# Nanobody replacements against an archaeal STAS domain protein

The target is a STAS domain-containing protein from Archaea; the sequence used here may be a single domain of it.

Target sequence: MEIKTIGDVKVAVIVPRFDSRTAEEVETAFTALIEKGTKRLLCDFSMTKYISSAGLRVLLSTAKKLQKSGGPLVLCSLSPNVREVFEIAGLTPLFTIYDSVGRALKDLEWKDNKTECRAKCIISSW

The binder is a nanobody (VHH) of 116 residues.

Starting sequence: QVQLQESGGGLVQPGGSLRLSCAASGDISGLLVMGWYRQSPGKQRELVATIADDGMEFHVYSVKGRFTISRENAKNAWYLQMNSLKPEDTGVYYCHAFNDDIQASWGQGTQVTVSS

The predicted pose of the binder on its target:
Amino acid sequence: MEIKTIGDVKVAVIVPRFDSRTAEEVETAFTALIEKGTKRLLCDFSMTKYISSAGLRVLLSTAKKLQKSGGPLVLCSLSPNVREVFEIAGLTPLFTIYDSVGRALKDLEWKDNKTECRAKCIISSW
Amino acid sequence: QVQLQESGGGLVQPGGSLRLSCAASGDISGLLVMGWYRQSPGKQRELVATIADDGMEFHVYSVKGRFTISRENAKNAWYLQMNSLKPEDTGVYYCHAFNDDIQASWGQGTQVTVSS
Repeated sequence: MEIKTIGDVKVAVIVPRFDSRTAEEVETAFTALIEKGTKRLLCDFSMTKYISSAGLRVLLSTAKKLQKSGGPLVLCSLSPNVREVFEIAGLTPLFTIYDSVGRALKDLEWKDNKTECRAKCIISSW
Repeated sequence: QVQLQESGGGLVQPGGSLRLSCAASGDISGLLVMGWYRQSPGKQRELVATIADDGMEFHVYSVKGRFTISRENAKNAWYLQMNSLKPEDTGVYYCHAFNDDIQASWGQGTQVTVSS
């Protein structure tokens, strides 16, 4: 699984099939990122054609770990089929979801580019 | 097919408490996510809380600290403890289940009314 760093954002390019065969690899990578202090994780689903219950479990576990450390789990580029799985599961409101990687990064990088002026005024209450 | 039945709704004063129960029957193998939704008059059904089969929980911001979801595996049941109830919590509460086959099931709903 490819992981890029853009500013303070880790961008994980999710595998084509996010199922029981790949879930442990993805979970291990996310856990390592969080343990090293990652606060802002963007999951790019642009290559992802399938997600199973095993993939959803990894996302839920990761979101809860990030909630404890103060950062959201952000998703982008969900195909219609993958988005429908989130909606059927009732999980869509629990994530921040963008239509594209570019839109997600623009919002996150906008905050990052502005944070020197705002960083001392930002209160993390999570 | 999973069948879900809610109970525990009713009329309660502001600040009061209720405990909702959801009993699951039928083909209950492979349940991954169990949850509670609510629908207020004139609004869309909204998520209230979820619990995964490993016990991990999520609550939406508006109920965090007041509502607690829990699961009792031996009875194939999950619960919503609702404390410090407010008039805006009024609505029909539905239990929800999602399984390994990417299928959702819904209960018929139980009315919760918070009024003085």

The site is mostly helical. One stretch of the target presents Ser53, Leu56, Arg57, Leu60 and Lys64, and another presents Val85, Ile88, Ala89, Leu91, Pro93 and Leu94, with Ser52 and Gly90 in adjoining loops. Numbering is sequential along each chain and follows no antibody scheme.

All structures and effects on binding described here come from computation, and none from experiment. Each step is compared with the reference, the best design so far, which is initially the starting sequence.

## Step 1: threonine 50 to alanine

This CDR2 replacement is computed to be neutral, and the reference stays. Thr50 only grazes the target's Gly90 and Leu94, and alanine makes no lasting contact. Elsewhere, binder Tyr37 gains contact with target Gly90, while binder His96 loses its hydrogen bond to the backbone of target Ile88. These changes may offset each other.

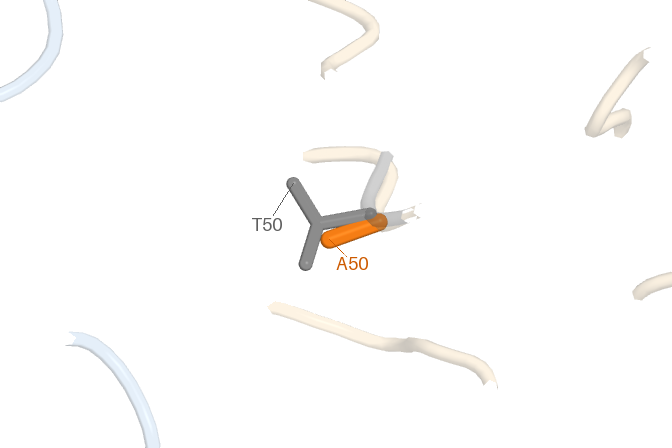
Threonine 50 to alanine, with the old binder overlaid on the new pose, old side chain gray and new orange; target residues, blue in close-ups, are too distant to appear. Only one of the repeated predictions is pictured each time, with dashes for its possible hydrogen bonds; the text follows the consensus of the predictions, so the two can differ.

## Step 2: isoleucine 102 to valine

Shortening this CDR3 side chain is computed to be unfavorable, so it is dropped. Valine still meets the target's Val85, but the nanobody sits differently and its Leu32 leaves target Leu56. The smaller side chain may fill this nonpolar spot less well.

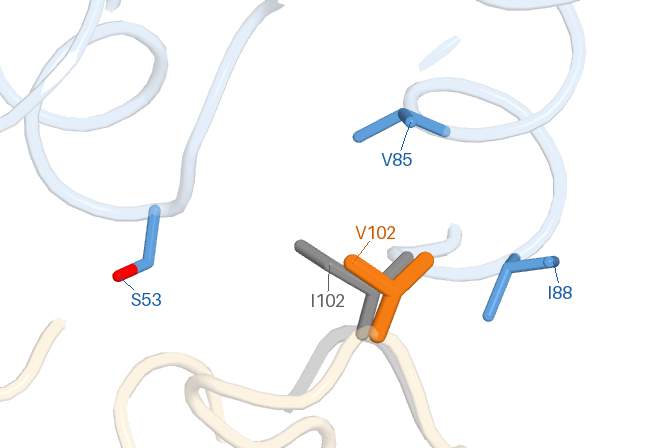
Isoleucine 102 to valine, with target Ser53, Val85 and Ile88.

## Step 3: leucine 32 to methionine, glutamine 103 to tyrosine

Together, these replacements make no appreciable computed difference and are not kept. In CDR1, methionine lies against the target's Ser53, Leu56 and Arg57 just as leucine does. In CDR3, Gln103 only brushes target Ile88, and tyrosine finds no consistent partner.

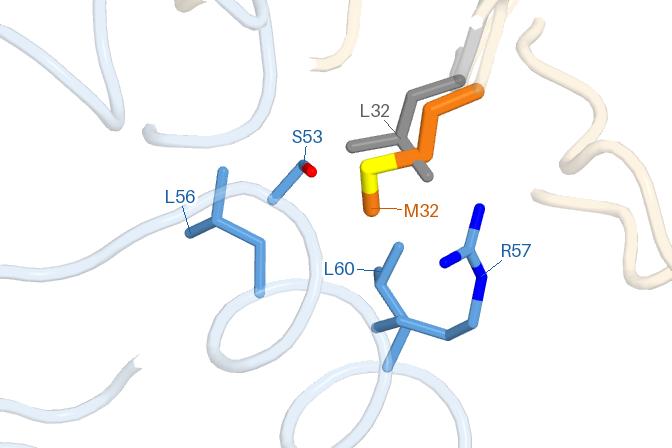
Leucine 32 to methionine, with target Ser53, Leu56, Arg57 and Leu60.

## Step 4: methionine 56 to leucine

The replacement is computed to be favorable and gives a new reference. In CDR2, methionine rests on the target's Leu60 and Lys64, whereas leucine rests on Leu94, a good nonpolar match. Binder Asp54 takes over the contacts with Leu60 and Lys64 and hydrogen bonds to the backbone of target Ser61. The benefit plausibly comes from the loop engaging more of the site.

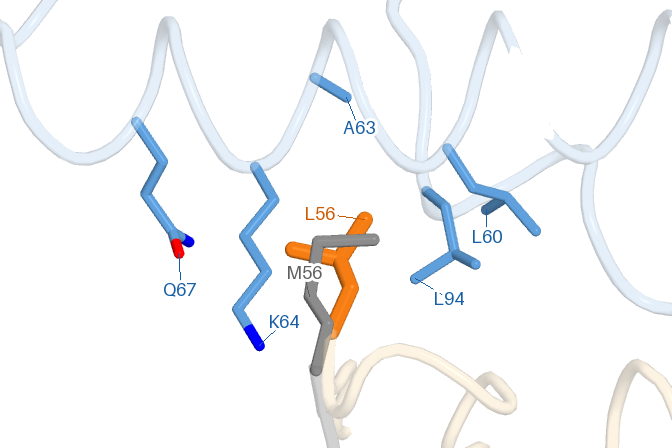
Methionine 56 to leucine, with the old binder overlaid on the new pose, near target Leu60, Lys64 and Leu94.

## Step 5: leucine 32 to arginine, leucine 56 to proline

This pair is computed to be strongly unfavorable and is discarded. Binder Leu32 covers the target's Leu56, Arg57 and Leu60, but arginine reaches only Ser53. Proline trades target Leu94 for Leu60, Ser61 and Lys64. The nanobody reorients, and its Asp54 loses its hydrogen bonds. A positive charge near target Arg57 or a constrained CDR2 backbone could each be costly; this step cannot separate them.

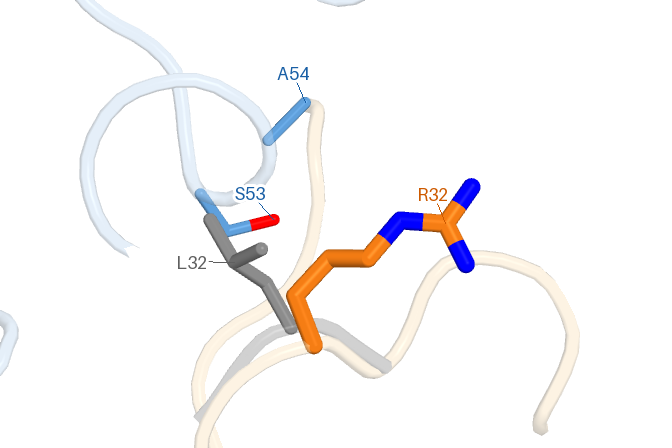
Leucine 32 to arginine, with the old binder overlaid on the new pose, near target Ser53 and Ala54.

## Step 6: isoleucine 102 to methionine

The effect is computed to be strongly favorable, and Met102 joins Leu56 in the reference. Isoleucine contacts only the target's Val85, while methionine also reaches Ser52, Ser53 and Leu56. Binder Leu31 gains a backbone hydrogen bond to target Arg57, although binder Phe98 leaves target Leu56. A long, flexible, unbranched side chain seems well suited to spanning the two stretches of the site.

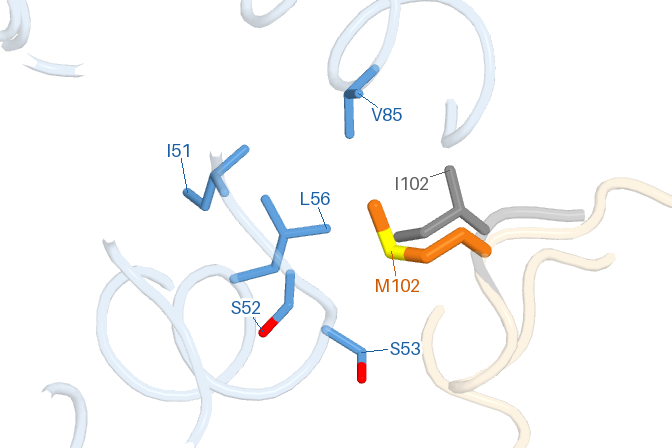
Isoleucine 102 to methionine, with target Ile51, Ser52, Ser53, Leu56 and Val85.

## Step 7: alanine 52 to isoleucine

This CDR2 replacement is computed to be neutral and is not carried forward. Both side chains touch the target's Leu60. Binder Phe58 and His59 pick up contacts near the target's C terminus, but binder Leu31 loses its hydrogen bond and Leu32 loses target Leu56 and Leu60. The added bulk seems to redistribute contacts without improving the fit.

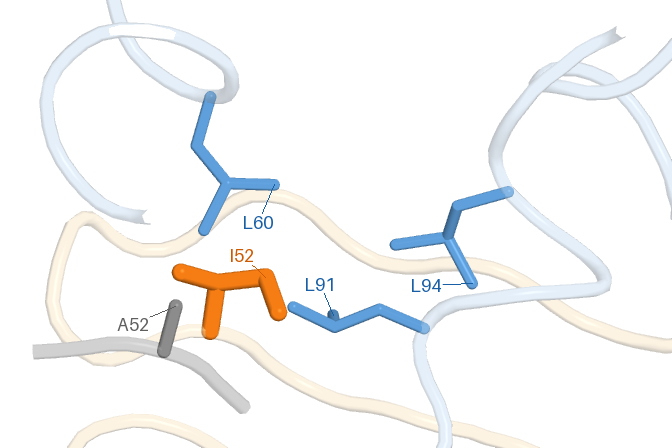
Alanine 52 to isoleucine, with target Leu60, Leu91 and Leu94.

## Step 8: leucine 31 to valine, valine 33 to isoleucine

These CDR1 replacements are computed to be unfavorable, so the reference stands. The backbone hydrogen bond from position 31 to target Arg57 gives way to a glancing contact, while isoleucine meets target Leu91 as Val33 does. Either the lost bond or crowding at position 33 could be responsible.

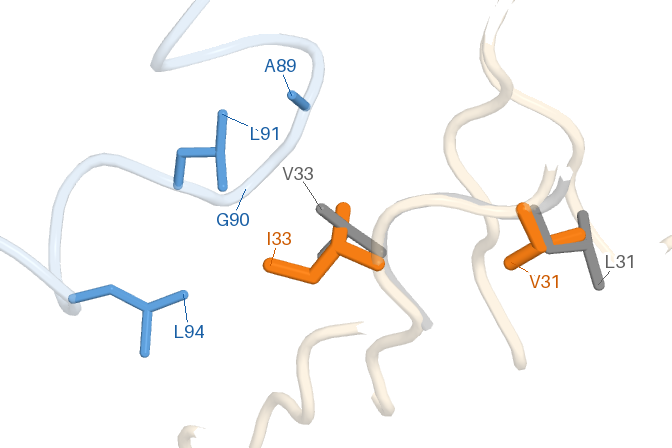
Valine 33 to isoleucine and leucine 31 to valine, with target Ala89, Gly90, Leu91 and Leu94.

## Step 9: aspartate 54 to isoleucine, phenylalanine 58 to threonine

The computed result is essentially unchanged, and neither CDR2 replacement is kept. Isoleucine gives up the hydrogen bond to target Ser61, but lies along Leu60 and Lys64 and retains the backbone bond to Lys64. Threonine preserves phenylalanine's contacts with target Pro93 and Leu94, suggesting that a ring is dispensable here. Binder Thr50 gains a hydrogen bond to the backbone of target Gly90.

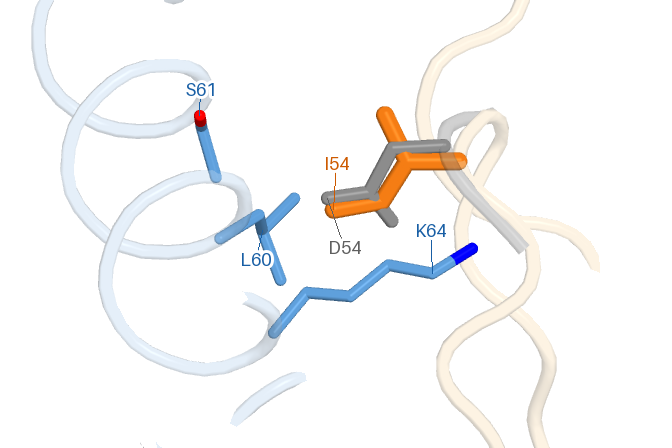
Aspartate 54 to isoleucine, with target Leu60, Ser61 and Lys64.

## Step 10: valine 33 to alanine, aspartate 54 to asparagine

The combination is computed to be favorable, and both replacements enter the reference. Alanine keeps valine's contact with target Leu91, which binder Leu32 now reaches too. Asparagine hydrogen bonds to the backbone of target Leu60 in place of Ser61, and lies against Leu60 and Lys64. Binder Thr50 bonds to the backbone of target Gly90, while Met102 loses target Leu56.

Less bulk at position 33 may allow a closer approach, and an amide, unlike a carboxylate, can donate a hydrogen bond to a backbone carbonyl. Neither replacement can be credited alone.

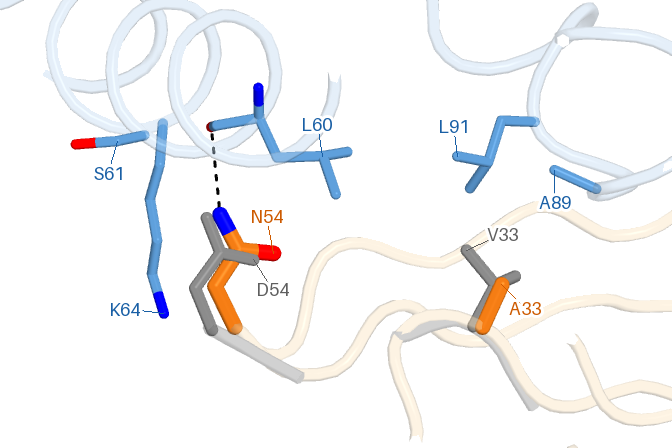
Aspartate 54 to asparagine and valine 33 to alanine, with target Leu60, Ser61, Lys64, Ala89 and Leu91.

## Step 11: asparagine 54 to valine

Valine is computed to be neither favorable nor unfavorable, so asparagine stays. The new side chain touches only the target's Leu60, and the hydrogen bonds to Leu60 and Lys64 disappear. The contacts do not explain why this costs so little, but those bonds appear not to be essential.

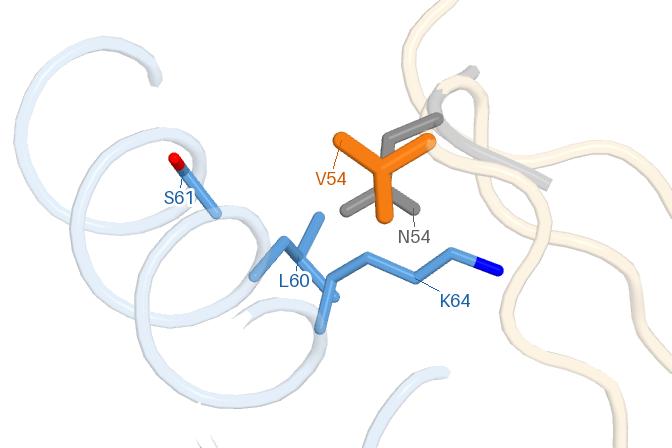
Asparagine 54 to valine, with target Leu60, Ser61 and Lys64.

## Step 12: glycine 30 to threonine, glutamate 57 to threonine

The pair is computed to be neutral and is set aside. Before and after, CDR1 position 30 only skims the target's Arg57, and CDR2 position 57 only skims its Leu94. Both appear too peripheral to matter much.

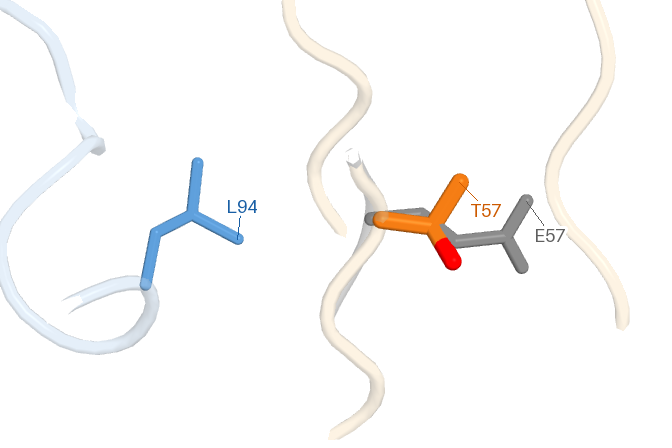
Glutamate 57 to threonine, with target Leu94.

## Step 13: leucine 32 to isoleucine, alanine 33 to serine

No clear computed change follows, and the reference holds. Binder Leu32 spans the target's Ser53, Leu56, Arg57, Leu60 and Leu91, whereas isoleucine keeps only Ser53. Serine retains alanine's contact with target Leu91 and adds a hydrogen bond to the backbone of Ala89, which may compensate for the lost packing.

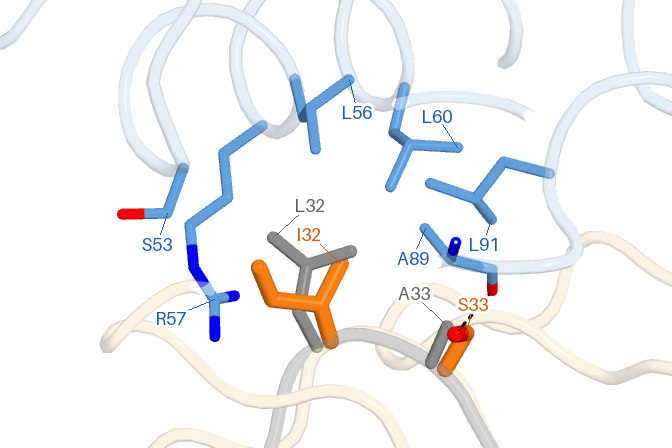
Leucine 32 to isoleucine and alanine 33 to serine, with target Ser53, Leu56, Arg57, Leu60, Ala89 and Leu91.

## Step 14: glutamate 57 to isoleucine

This replacement is computed to be neutral and is not adopted. Like glutamate, isoleucine sits at the fringe of target Leu94, so its nonpolar surface finds little to cover. Binder Leu32 loses target Leu91 without evident cost.

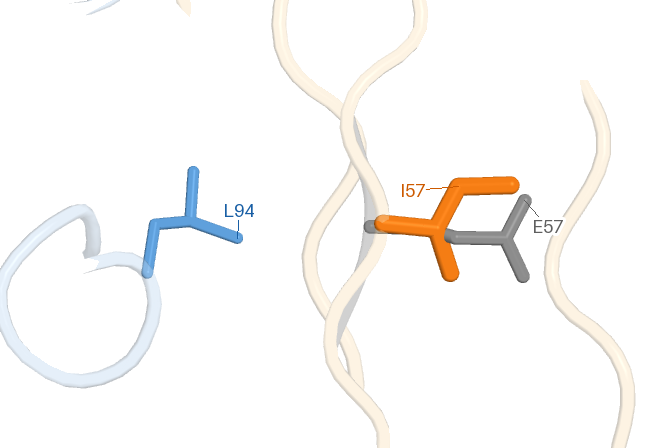
Glutamate 57 to isoleucine, with target Leu94.

## Step 15: phenylalanine 58 to tryptophan

The larger ring has a neutral computed effect, and phenylalanine remains. Either ring rests on the target's Pro93, with no new partner for tryptophan. Binder framework residue Leu47 gains target Gly90, while Leu32 loses target Leu91.

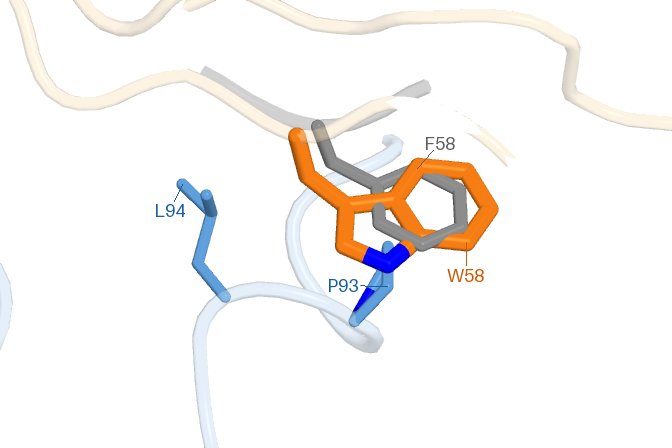
Phenylalanine 58 to tryptophan, with target Pro93 and Leu94.

## Step 16: methionine 102 to tryptophan

Tryptophan is computed to be unfavorable here and is dropped. It keeps methionine's contacts with the target's Ser52, Ser53 and Val85 and adds Leu56. However, binder Leu32 loses target Leu60 and Leu91, and Asn54 no longer rests against target Lys64. The rigid, bulky ring may fit locally at the expense of the other loops.

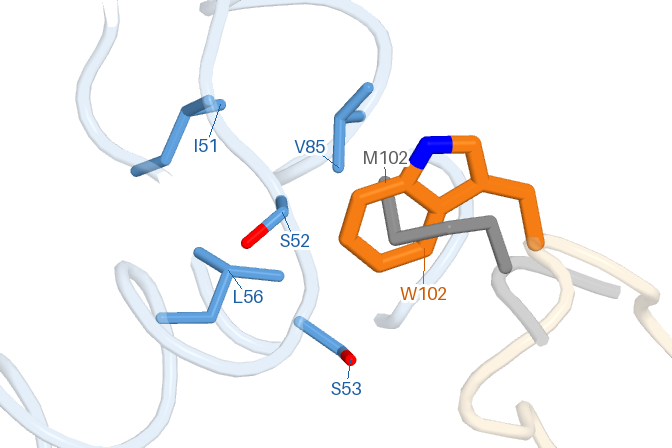
Methionine 102 to tryptophan, with target Ile51, Ser52, Ser53, Leu56 and Val85.

## Step 17: phenylalanine 58 to tyrosine

Adding a hydroxyl is computed to be neutral, and the reference is retained. Tyrosine lies on the target's Pro93 as phenylalanine does, with no new hydrogen bond. Binder Thr50 loses its bond to target Gly90 and Leu32 leaves target Leu91, apparently at little cost.

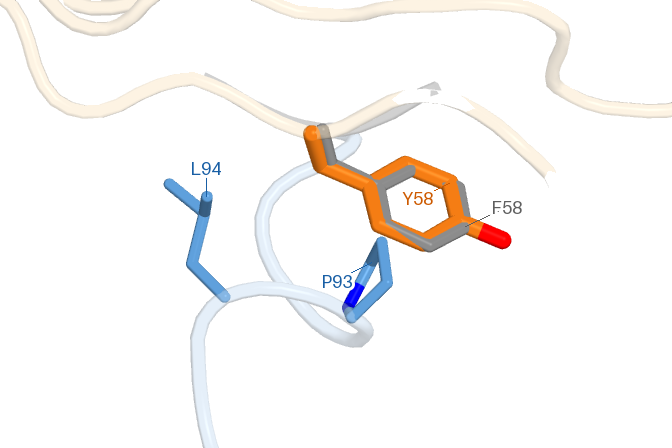
Phenylalanine 58 to tyrosine, with target Pro93 and Leu94.

## Step 18: glutamate 57 to asparagine

The computed outcome is about level, so glutamate stays. Both residues make only marginal contact with the target's Leu94, and the charge at this position seems unimportant.

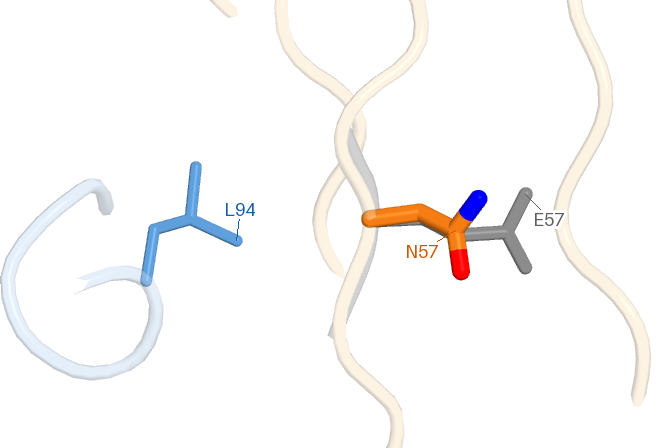
Glutamate 57 to asparagine, with target Leu94.

## The final design

The best design comes from step 10 and carries valine 33 to alanine, aspartate 54 to asparagine, methionine 56 to leucine and isoleucine 102 to methionine. It is computed to be far more favorable than the start, with a confidently predicted interface.

Final sequence: QVQLQESGGGLVQPGGSLRLSCAASGDISGLLAMGWYRQSPGKQRELVATIADNGLEFHVYSVKGRFTISRENAKNAWYLQMNSLKPEDTGVYYCHAFNDDMQASWGQGTQVTVSS

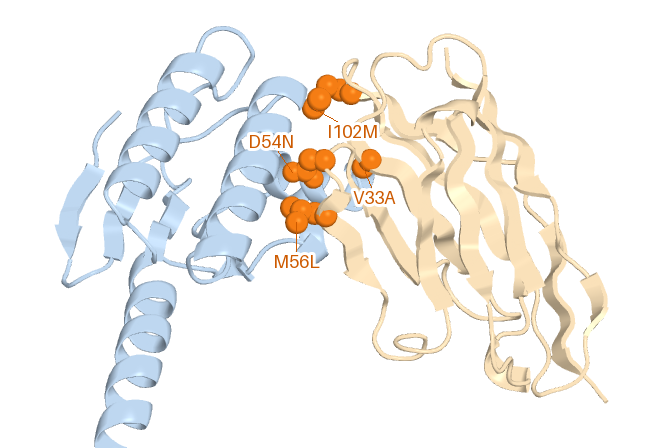
The whole final complex, with the target pale blue, the binder pale orange and side chains that differ from the start as orange spheres.

## What this target wants from a binder

The predictions favor nonpolar coverage of the helical site, supported by salt bridges and backbone hydrogen bonds. The clearest preferences are flexible methionine at binder position 102, against target Ser52, Ser53 and Val85, and leucine at binder position 56, which ends up against target Leu60, Lys64 and Leu94. Small Ala33 and uncharged Asn54 are favored as a pair. Binder Leu32 covers the patch around target Leu56 and Leu60, although methionine and isoleucine are tolerated in the combinations tried.

In the final model, binder Asp53 and Asp100 form salt bridges with target Arg57, and binder His96 and Phe98 engage target Ile88 and Ala89. These positions are never varied, so their importance is inferred from structure alone. Binder positions 54, 57 and 58 accept varied side chains with little computed change.

The predictions argue against valine or tryptophan at binder position 102, against Val31 combined with Ile33, and especially against Arg32 combined with Pro56.